# Mutating a minibinder against an actinomycete polyketide cyclase family protein

The target is a polyketide cyclase/dehydrase/lipid transport protein from Actinomycetes.

Target sequence: MNVVLTGKLTVARPPEQAFELFTARGEERWVPGWQPRFPAPAPDDSAPGTVFETSADGRTTTWVVADRTPGRRVRYARVLPGVTAGTVTVELAEGAGGHSDVTVTYELTALTAAAEPELREFAAGYAGMLRHWSDAIAAALTEMDGGE

Starting binder: SKFLEGFPGFPPFFSSEMKKLIKEVVEMLEEKGVDPDDPQVARLIYKALRKLPGASPEKKVEFILRELKRLRKK

Here is the predicted structure of the unmutated complex.
Amino acid sequence: MNVVLTGKLTVARPPEQAFELFTARGEERWVPGWQPRFPAPAPDDSAPGTVFETSADGRTTTWVVADRTPGRRVRYARVLPGVTAGTVTVELAEGAGGHSDVTVTYELTALTAAAEPELREFAAGYAGMLRHWSDAIAAALTEMDGGE
Amino acid sequence: SKFLEGFPGFPPFFSSEMKKLIKEVVEMLEEKGVDPDDPQVARLIYKALRKLPGASPEKKVEFILRELKRLRKK
Repeated sequence: MNVVLTGKLTVARPPEQAFELFTARGEERWVPGWQPRFPAPAPDDSAPGTVFETSADGRTTTWVVADRTPGRRVRYARVLPGVTAGTVTVELAEGAGGHSDVTVTYELTALTAAAEPELREFAAGYAGMLRHWSDAIAAALTEMDGGE
Repeated sequence: SKFLEGFPGFPPFFSSEMKKLIKEVVEMLEEKGVDPDDPQVARLIYKALRKLPGASPEKKVEFILRELKRLRKK
């Protein structure tokens, strides 16, 4: 089973600033519980070839930065062993009023038949996930602007 | 609520514990007549999760209600 899911959100920052929210460390600013770990030193955490890990429920996802165009695009390969593998691509374009139009694409393959029901549920909820991203980012940006 | 319907069951950055916590917070807000599908409320839920990571669901709801009153008085 393979899915390709594309959706959009708006970020209230121009692309150069909005891009910083979609790096491994940048996501700490708005993703609750996000704690990327770097097995090797990674001063530039979005440089192609950079590896980081995240964990939930005793399972570890490995992420590799596949490519990057600063301020415009970043692509990650990700593997959750025995469950899913694929890519996440974030693309940014200038939007109205100094905002960014952000396109997020998940391409995932279930590595076992047991993972297929959860992948179907992820696909069905994808638009809602991006609404949650938008709300979480908006909350974080409001705090930065207001000093809290 | 649509908040819970769009909440992803698969993304690895939300643990089962985090999902359960969010469900409890949303249900308590609904019990108090607060609409979690209101974008202002949704943003406050995320703020509470980041600012009060060790706090109980009850303390998170108290924070959300306080912040909501403050924002709506402007």

All structures and binding effects here come from computation, not measurement.

## Round 1: F7E, F10W and Y46R

Binder F7 rests on target H132, and F10 on target V83, T84, E118 and F122. Binder Y46 hydrogen-bonds to target H132 and touches P32, D135 and A136. Predicted affinity falls sharply relative to the starting design, which remains the reference. No reliable complex emerges, possibly because charges replace two rings around target H132.

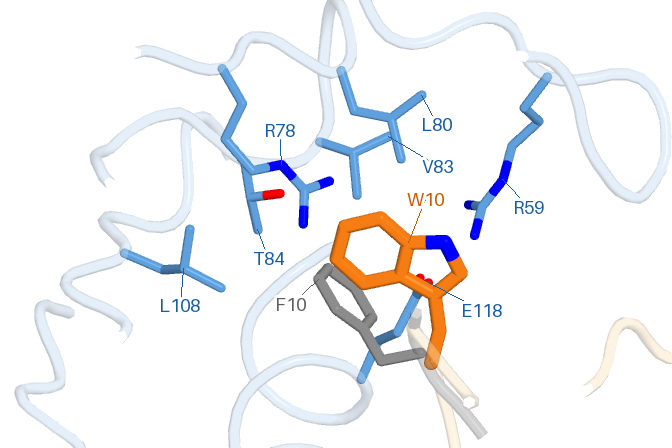
F10W near target V83, T84 and E118, with the old side chain gray, the new one orange and target residues blue. Throughout, dashed lines are the polar contacts of just the one model drawn; a bond that most other predictions lack is treated as absent in the text.

## Round 2: F13V, R43G and R50E

Binder F13 touches target V31 and W34, while R43 lies against target D135, A138 and A139. Binder R50 meets target W30 and A140 and forms a salt bridge with E143. When these mutations are applied, contact should weaken greatly. The binder finds no dependable placement. Lost bulk, a helix-loosening glycine and repulsion from target E143 could all contribute.

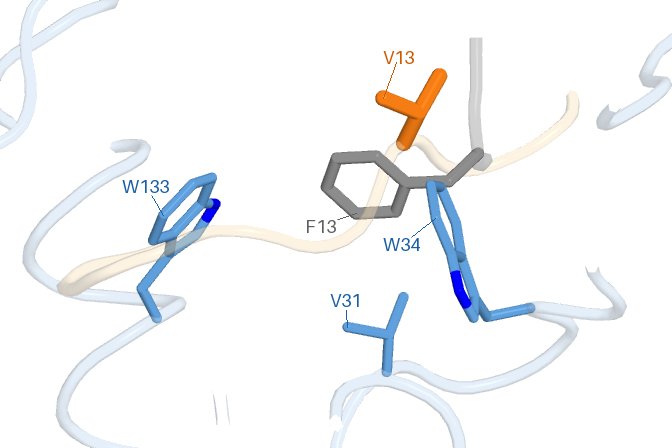
F13V, laid onto the earlier pose, with target V31, W34 and W133.

## Round 3: P11S and K59E

Binder P11 sits against target F122, while K59 has no lasting partner. Bearing both substitutions, the binder is predicted to bind about as strongly, and the reference stays. S11 only grazes target F122, but binder P8 now reaches it, perhaps compensating.

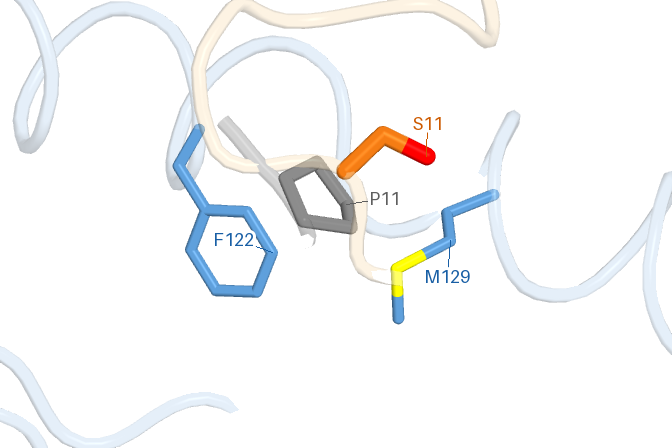
P11S with target F122 and M129.

## Round 4: F3N and F14L

Binder F3 leans on target H132 and makes a backbone hydrogen bond to it, while F14 covers target P32. Modelled affinity decreases. L14 still meets target P32, but N3 disengages, leaving binder G9 and P11 to take up target H132. Losing the F3 contacts is a plausible cause, though L14 may share responsibility.

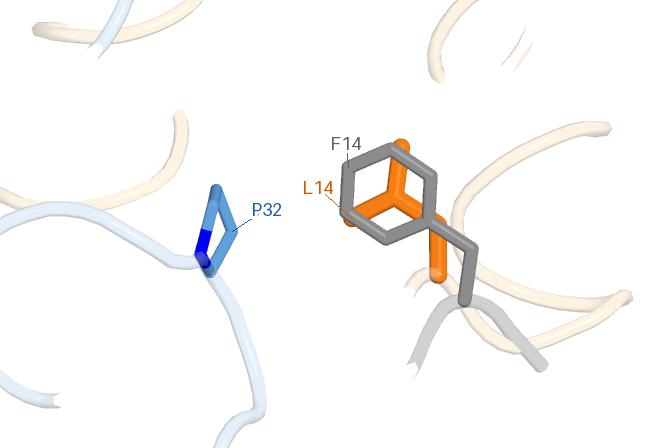
F14L beside target P32.

## Round 5: P8K, P11S and M18L

Binder P8 has no steady contact, P11 touches target F122, and M18 touches target P32. With these mutations, contact should strengthen, and this variant becomes the reference. K8 brushes target E121, S11 comes free, and L18 keeps target P32. Binder F10 gains target V31. Removing two prolines may relax the first helix, but P11S brings no gain in round 3, and no mutation is isolated.

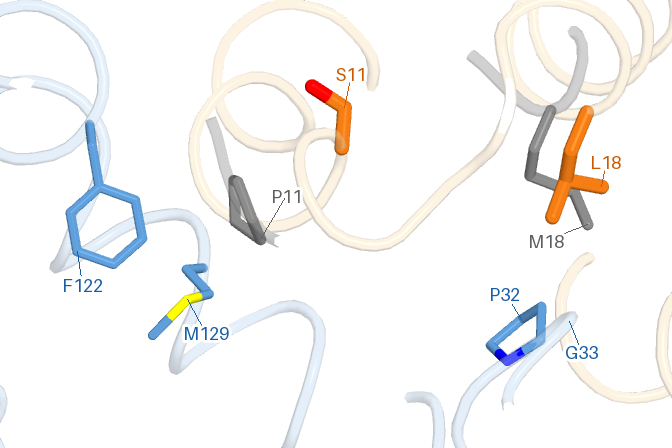
M18L and P11S with target P32, G33, F122 and M129.

## Round 6: K19R, R43L and K51N

Binder K19 skims target D57. Binder R43 and K51 form salt bridges with target D135 and E148, respectively, and also touch target A138 and E143. The mutated binder is expected to bind less strongly. Its pose shifts: R19 has no partner, L43 lies on target A138 and A139, and N51 hydrogen-bonds to target E143. These contacts probably fail to replace the salt bridges.

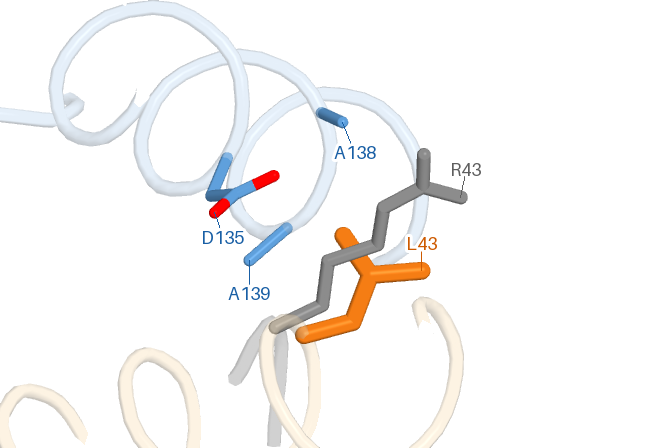
R43L with target D135, A138 and A139.

## Round 7: F10Y and Y46N

Binder F10 now nestles among target V31, P32, M129, H132 and W133, while Y46 retains its starting contacts. Computed affinity drops steeply. No trustworthy bound structure results. Asparagine may cover too little of the surface around target H132, or the new hydroxyl at binder position 10 may suit its largely nonpolar surroundings poorly.

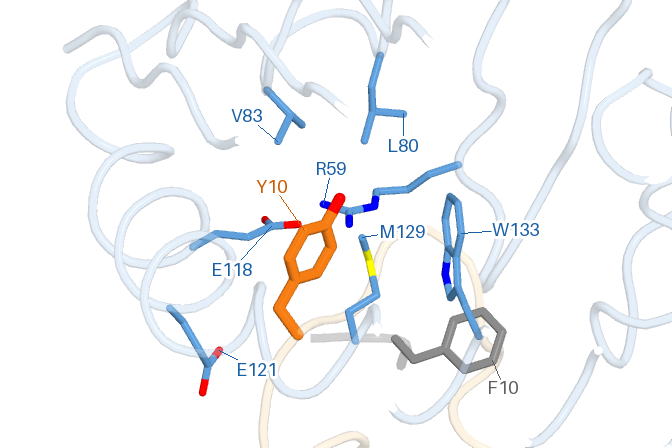
F10Y, laid onto the earlier pose, with target V83, E118, M129 and W133.

## Round 8: A42S and Y46F

Binder A42 touches target D135, and Y46 spans target P32, H132, D135 and A136, hydrogen-bonding to H132. When both are replaced, contact should strengthen, so the pair enters the reference. S42 adds a hydrogen bond to target D135. F46 gives up target P32 and its hydrogen bond but keeps the rest, suggesting that the ring matters more than the hydroxyl. Binder K8 settles against target E121, and F10 moves toward target E118. Either mutation could drive the gain.

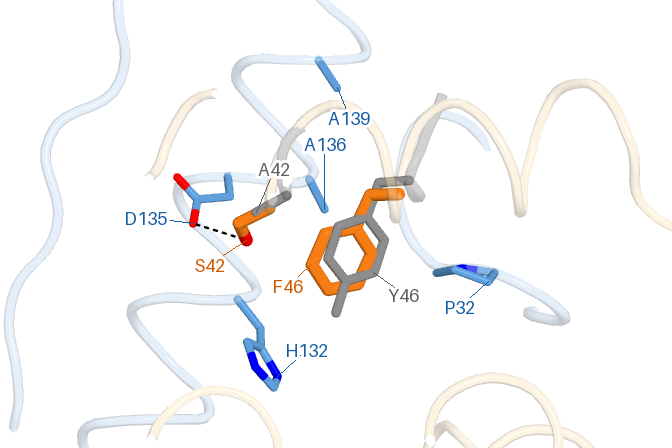
Y46F and A42S with target P32, H132, D135 and A136.

## Round 9: F13P and L44V

Binder F13 contacts target V31, W34 and W133, while L44 has no regular partner. Bearing these substitutions, the binder is predicted to bind less strongly. P13 keeps target V31 and W34 but misses W133, and V44 stays unengaged. Proline may underfill this hydrophobic patch or constrain the loop, while valine is a poorer helix former than leucine.

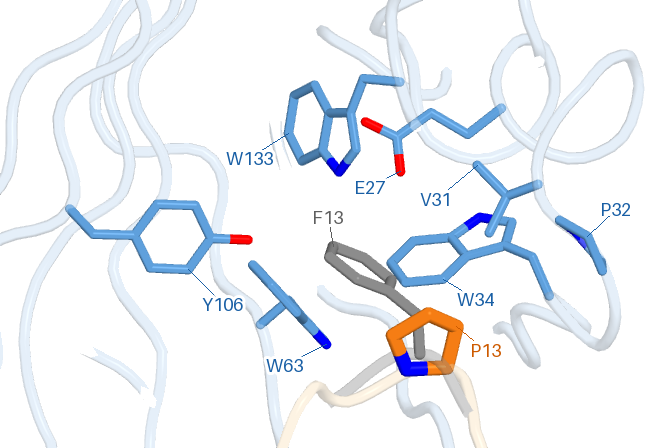
F13P with target V31, W34 and W133.

## Round 10: F10W and F13P

Binder F10 touches target E118, and F13 occupies the same hydrophobic patch. Predicted affinity decreases greatly. W10 lies against target R78, L108, E118 and F122, and binder K8 loses target E121. P13 keeps all of the phenylalanine's partners, so contacts explain little here. Two setbacks with P13 nevertheless suggest that it suits this loop poorly.

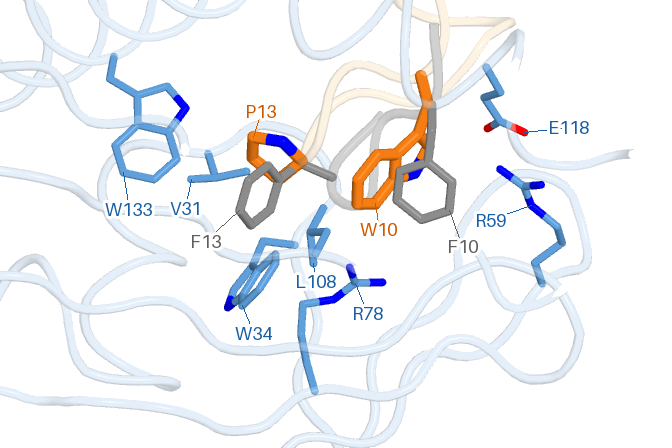
F10W and F13P with target V31, W34, R78, L108 and E118.

## Round 11: F10W and E31S

Binder F10 again starts against target E118, while E31 makes no consistent contact. With this pair, binding should persist about unchanged, leaving the reference in place. W10 reaches target V31, P32, M129, H132 and W133, hydrogen-bonding to H132, while S31 remains free. Binder F46 trades target D135 for P32. The contacts do not explain why this fuller fit brings no gain.

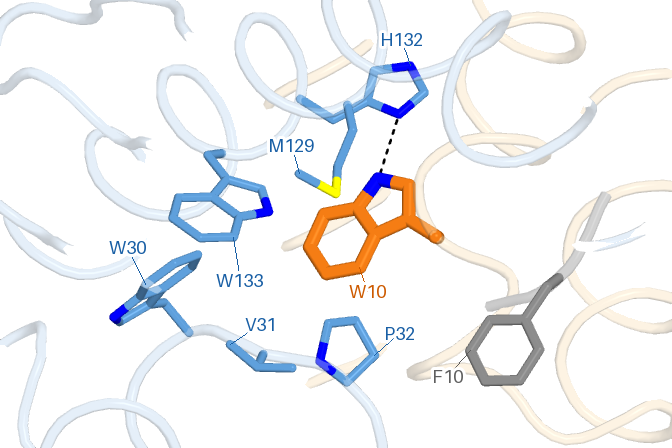
F10W, with the old binder laid onto the new pose, near target V31, M129, H132 and W133.

## Round 12: K2D, G6S and F10W

Binder K2 grazes target R131, G6 skims target G125, G128, M129 and H132, and F10 touches target E118. This variant is modelled to bind less strongly. D2 disengages, S6 meets target G128 and hydrogen-bonds to R131, and W10 again bonds to target H132. However, binder F3 loses its backbone bond to that histidine and F7 loses contact with it. Adding a side chain at position 6 may push the helix away.

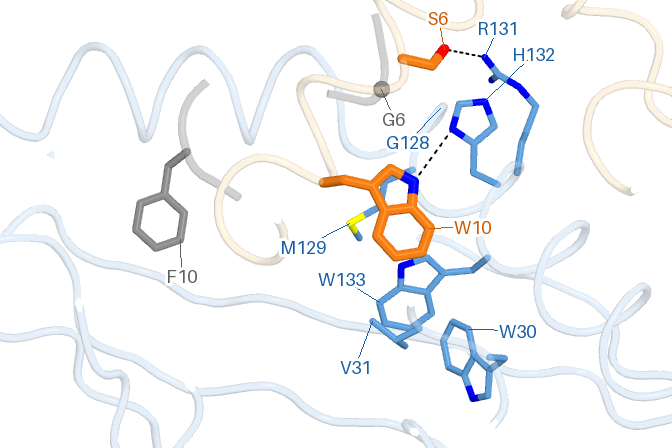
F10W and G6S, with the old binder laid onto the new pose, near target G128, R131, H132 and W133.

## Round 13: F7W and K8R

Binder F7 rests on target H132, and K8 on target E121. Expected affinity decreases. Both larger replacements make only glancing contact with those partners, and binder F13 loses target V31 and W133. The added bulk may unsettle the first helix and the loop after it.

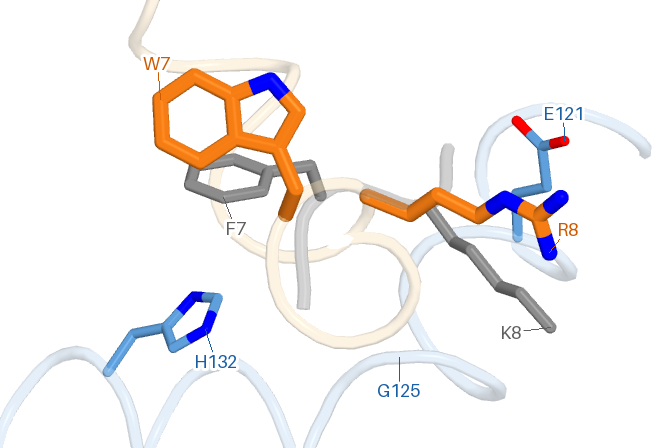
K8R and F7W with target E121, G125 and H132.

## Round 14: F7L and F10W

Binder F7 lies against target H132, and F10 against target E118. When both mutations are applied, contact should strengthen greatly, and this becomes the reference. L7 only brushes target H132, while W10 hydrogen-bonds to it and packs against M129, H132 and W133. Binder P12 gains target F122, and F13 gains target Y106. Since W10 makes similar contacts without benefit in rounds 11 and 12, the smaller L7 may let it settle with less strain.

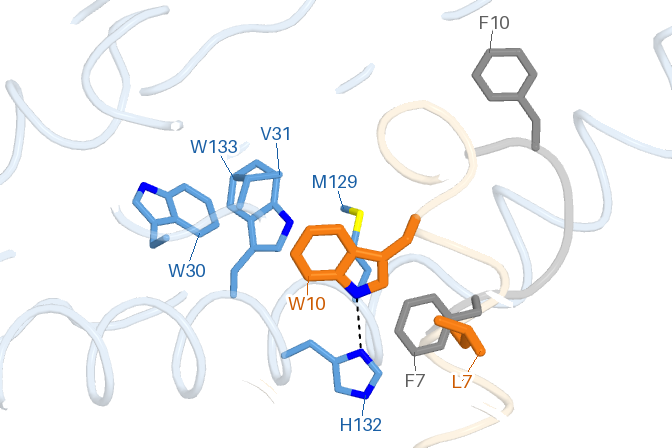
F10W and F7L, with the old binder laid onto the new pose, near target M129, H132 and W133.

## Round 15: E31S and R50V

Binder E31 has no steady partner. Binder R50 touches target W30 and A140, hydrogen-bonds to the R29 backbone and forms a salt bridge with E143. Bearing these substitutions, the binder is predicted to bind about equally well, and the reference stands. S31 stays free, while V50 meets target W30 and P32. Nonpolar packing may offset the lost polar bonds.

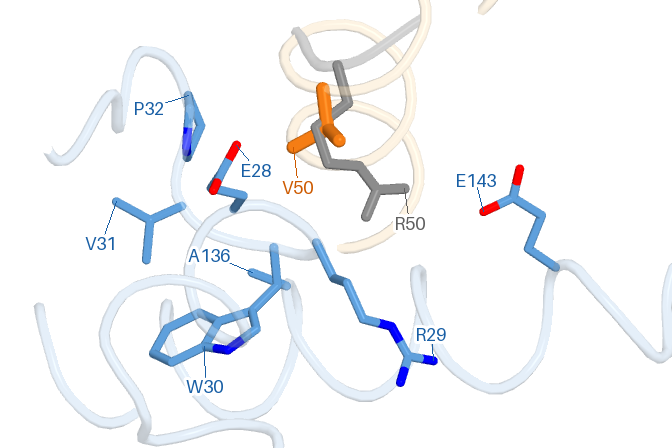
R50V with target R29, W30, P32 and E143.

## Round 16: R50V and K60L

Binder R50 starts with those same contacts, and K60 has none that last. Computed affinity is roughly maintained, so neither mutation is kept. V50 again meets target W30 and P32, and L60 remains unengaged. Binder K47 and K51 form salt bridges with target E143, perhaps standing in for the arginine.

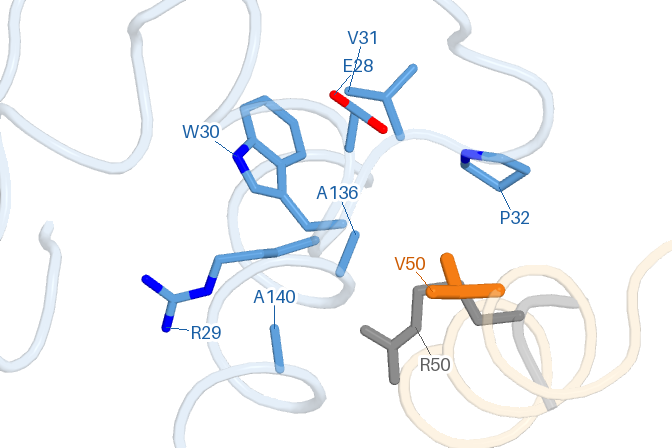
R50V with target R29, W30, P32 and A140.

## The resulting design

The best design comes from round 14 and carries F7L, P8K, F10W, P11S, M18L, A42S and Y46F. It is predicted to bind far more strongly than the starting binder, with a confidently modelled interface.

Final binder: SKFLEGLKGWSPFFSSELKKLIKEVVEMLEEKGVDPDDPQVSRLIFKALRKLPGASPEKKVEFILRELKRLRKK

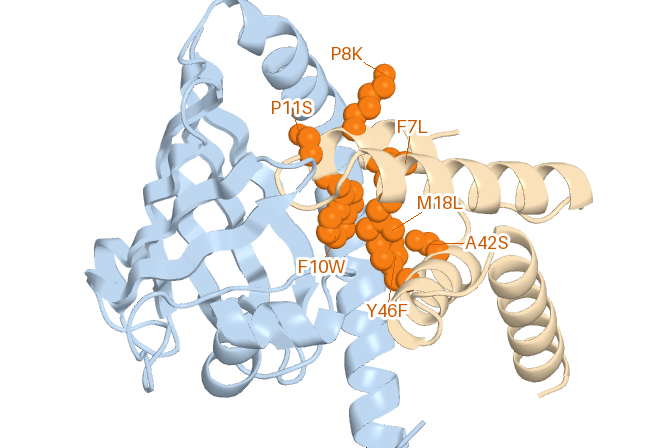
The final complex, with the target pale blue, the binder pale orange and side chains that differ from the start as orange spheres.

## What this target wants

The predictions favor aromatic packing around target H132 and the neighboring hydrophobic surface. Binder F3, W10 and F46 surround that histidine, with W10 paying off alongside leucine at position 7. Binder F13 fills the patch formed by target V31, W34, Y106, M129 and W133, while binder F14, L18 and L49 cover target P32.

At the edges, the models favor polar partners for acidic residues: binder S16 for target D57, and binder S42 and R43 for target D135. Binder position 50 accepts arginine or valine.

The predictions argue against proline at binder position 13. More tentatively, because these changes come in groups, they discourage replacing the rings at 3 and 46 with polar side chains, enlarging 6 or 7, putting a charge at 7, removing R43, or placing an acid at 50 near target E143.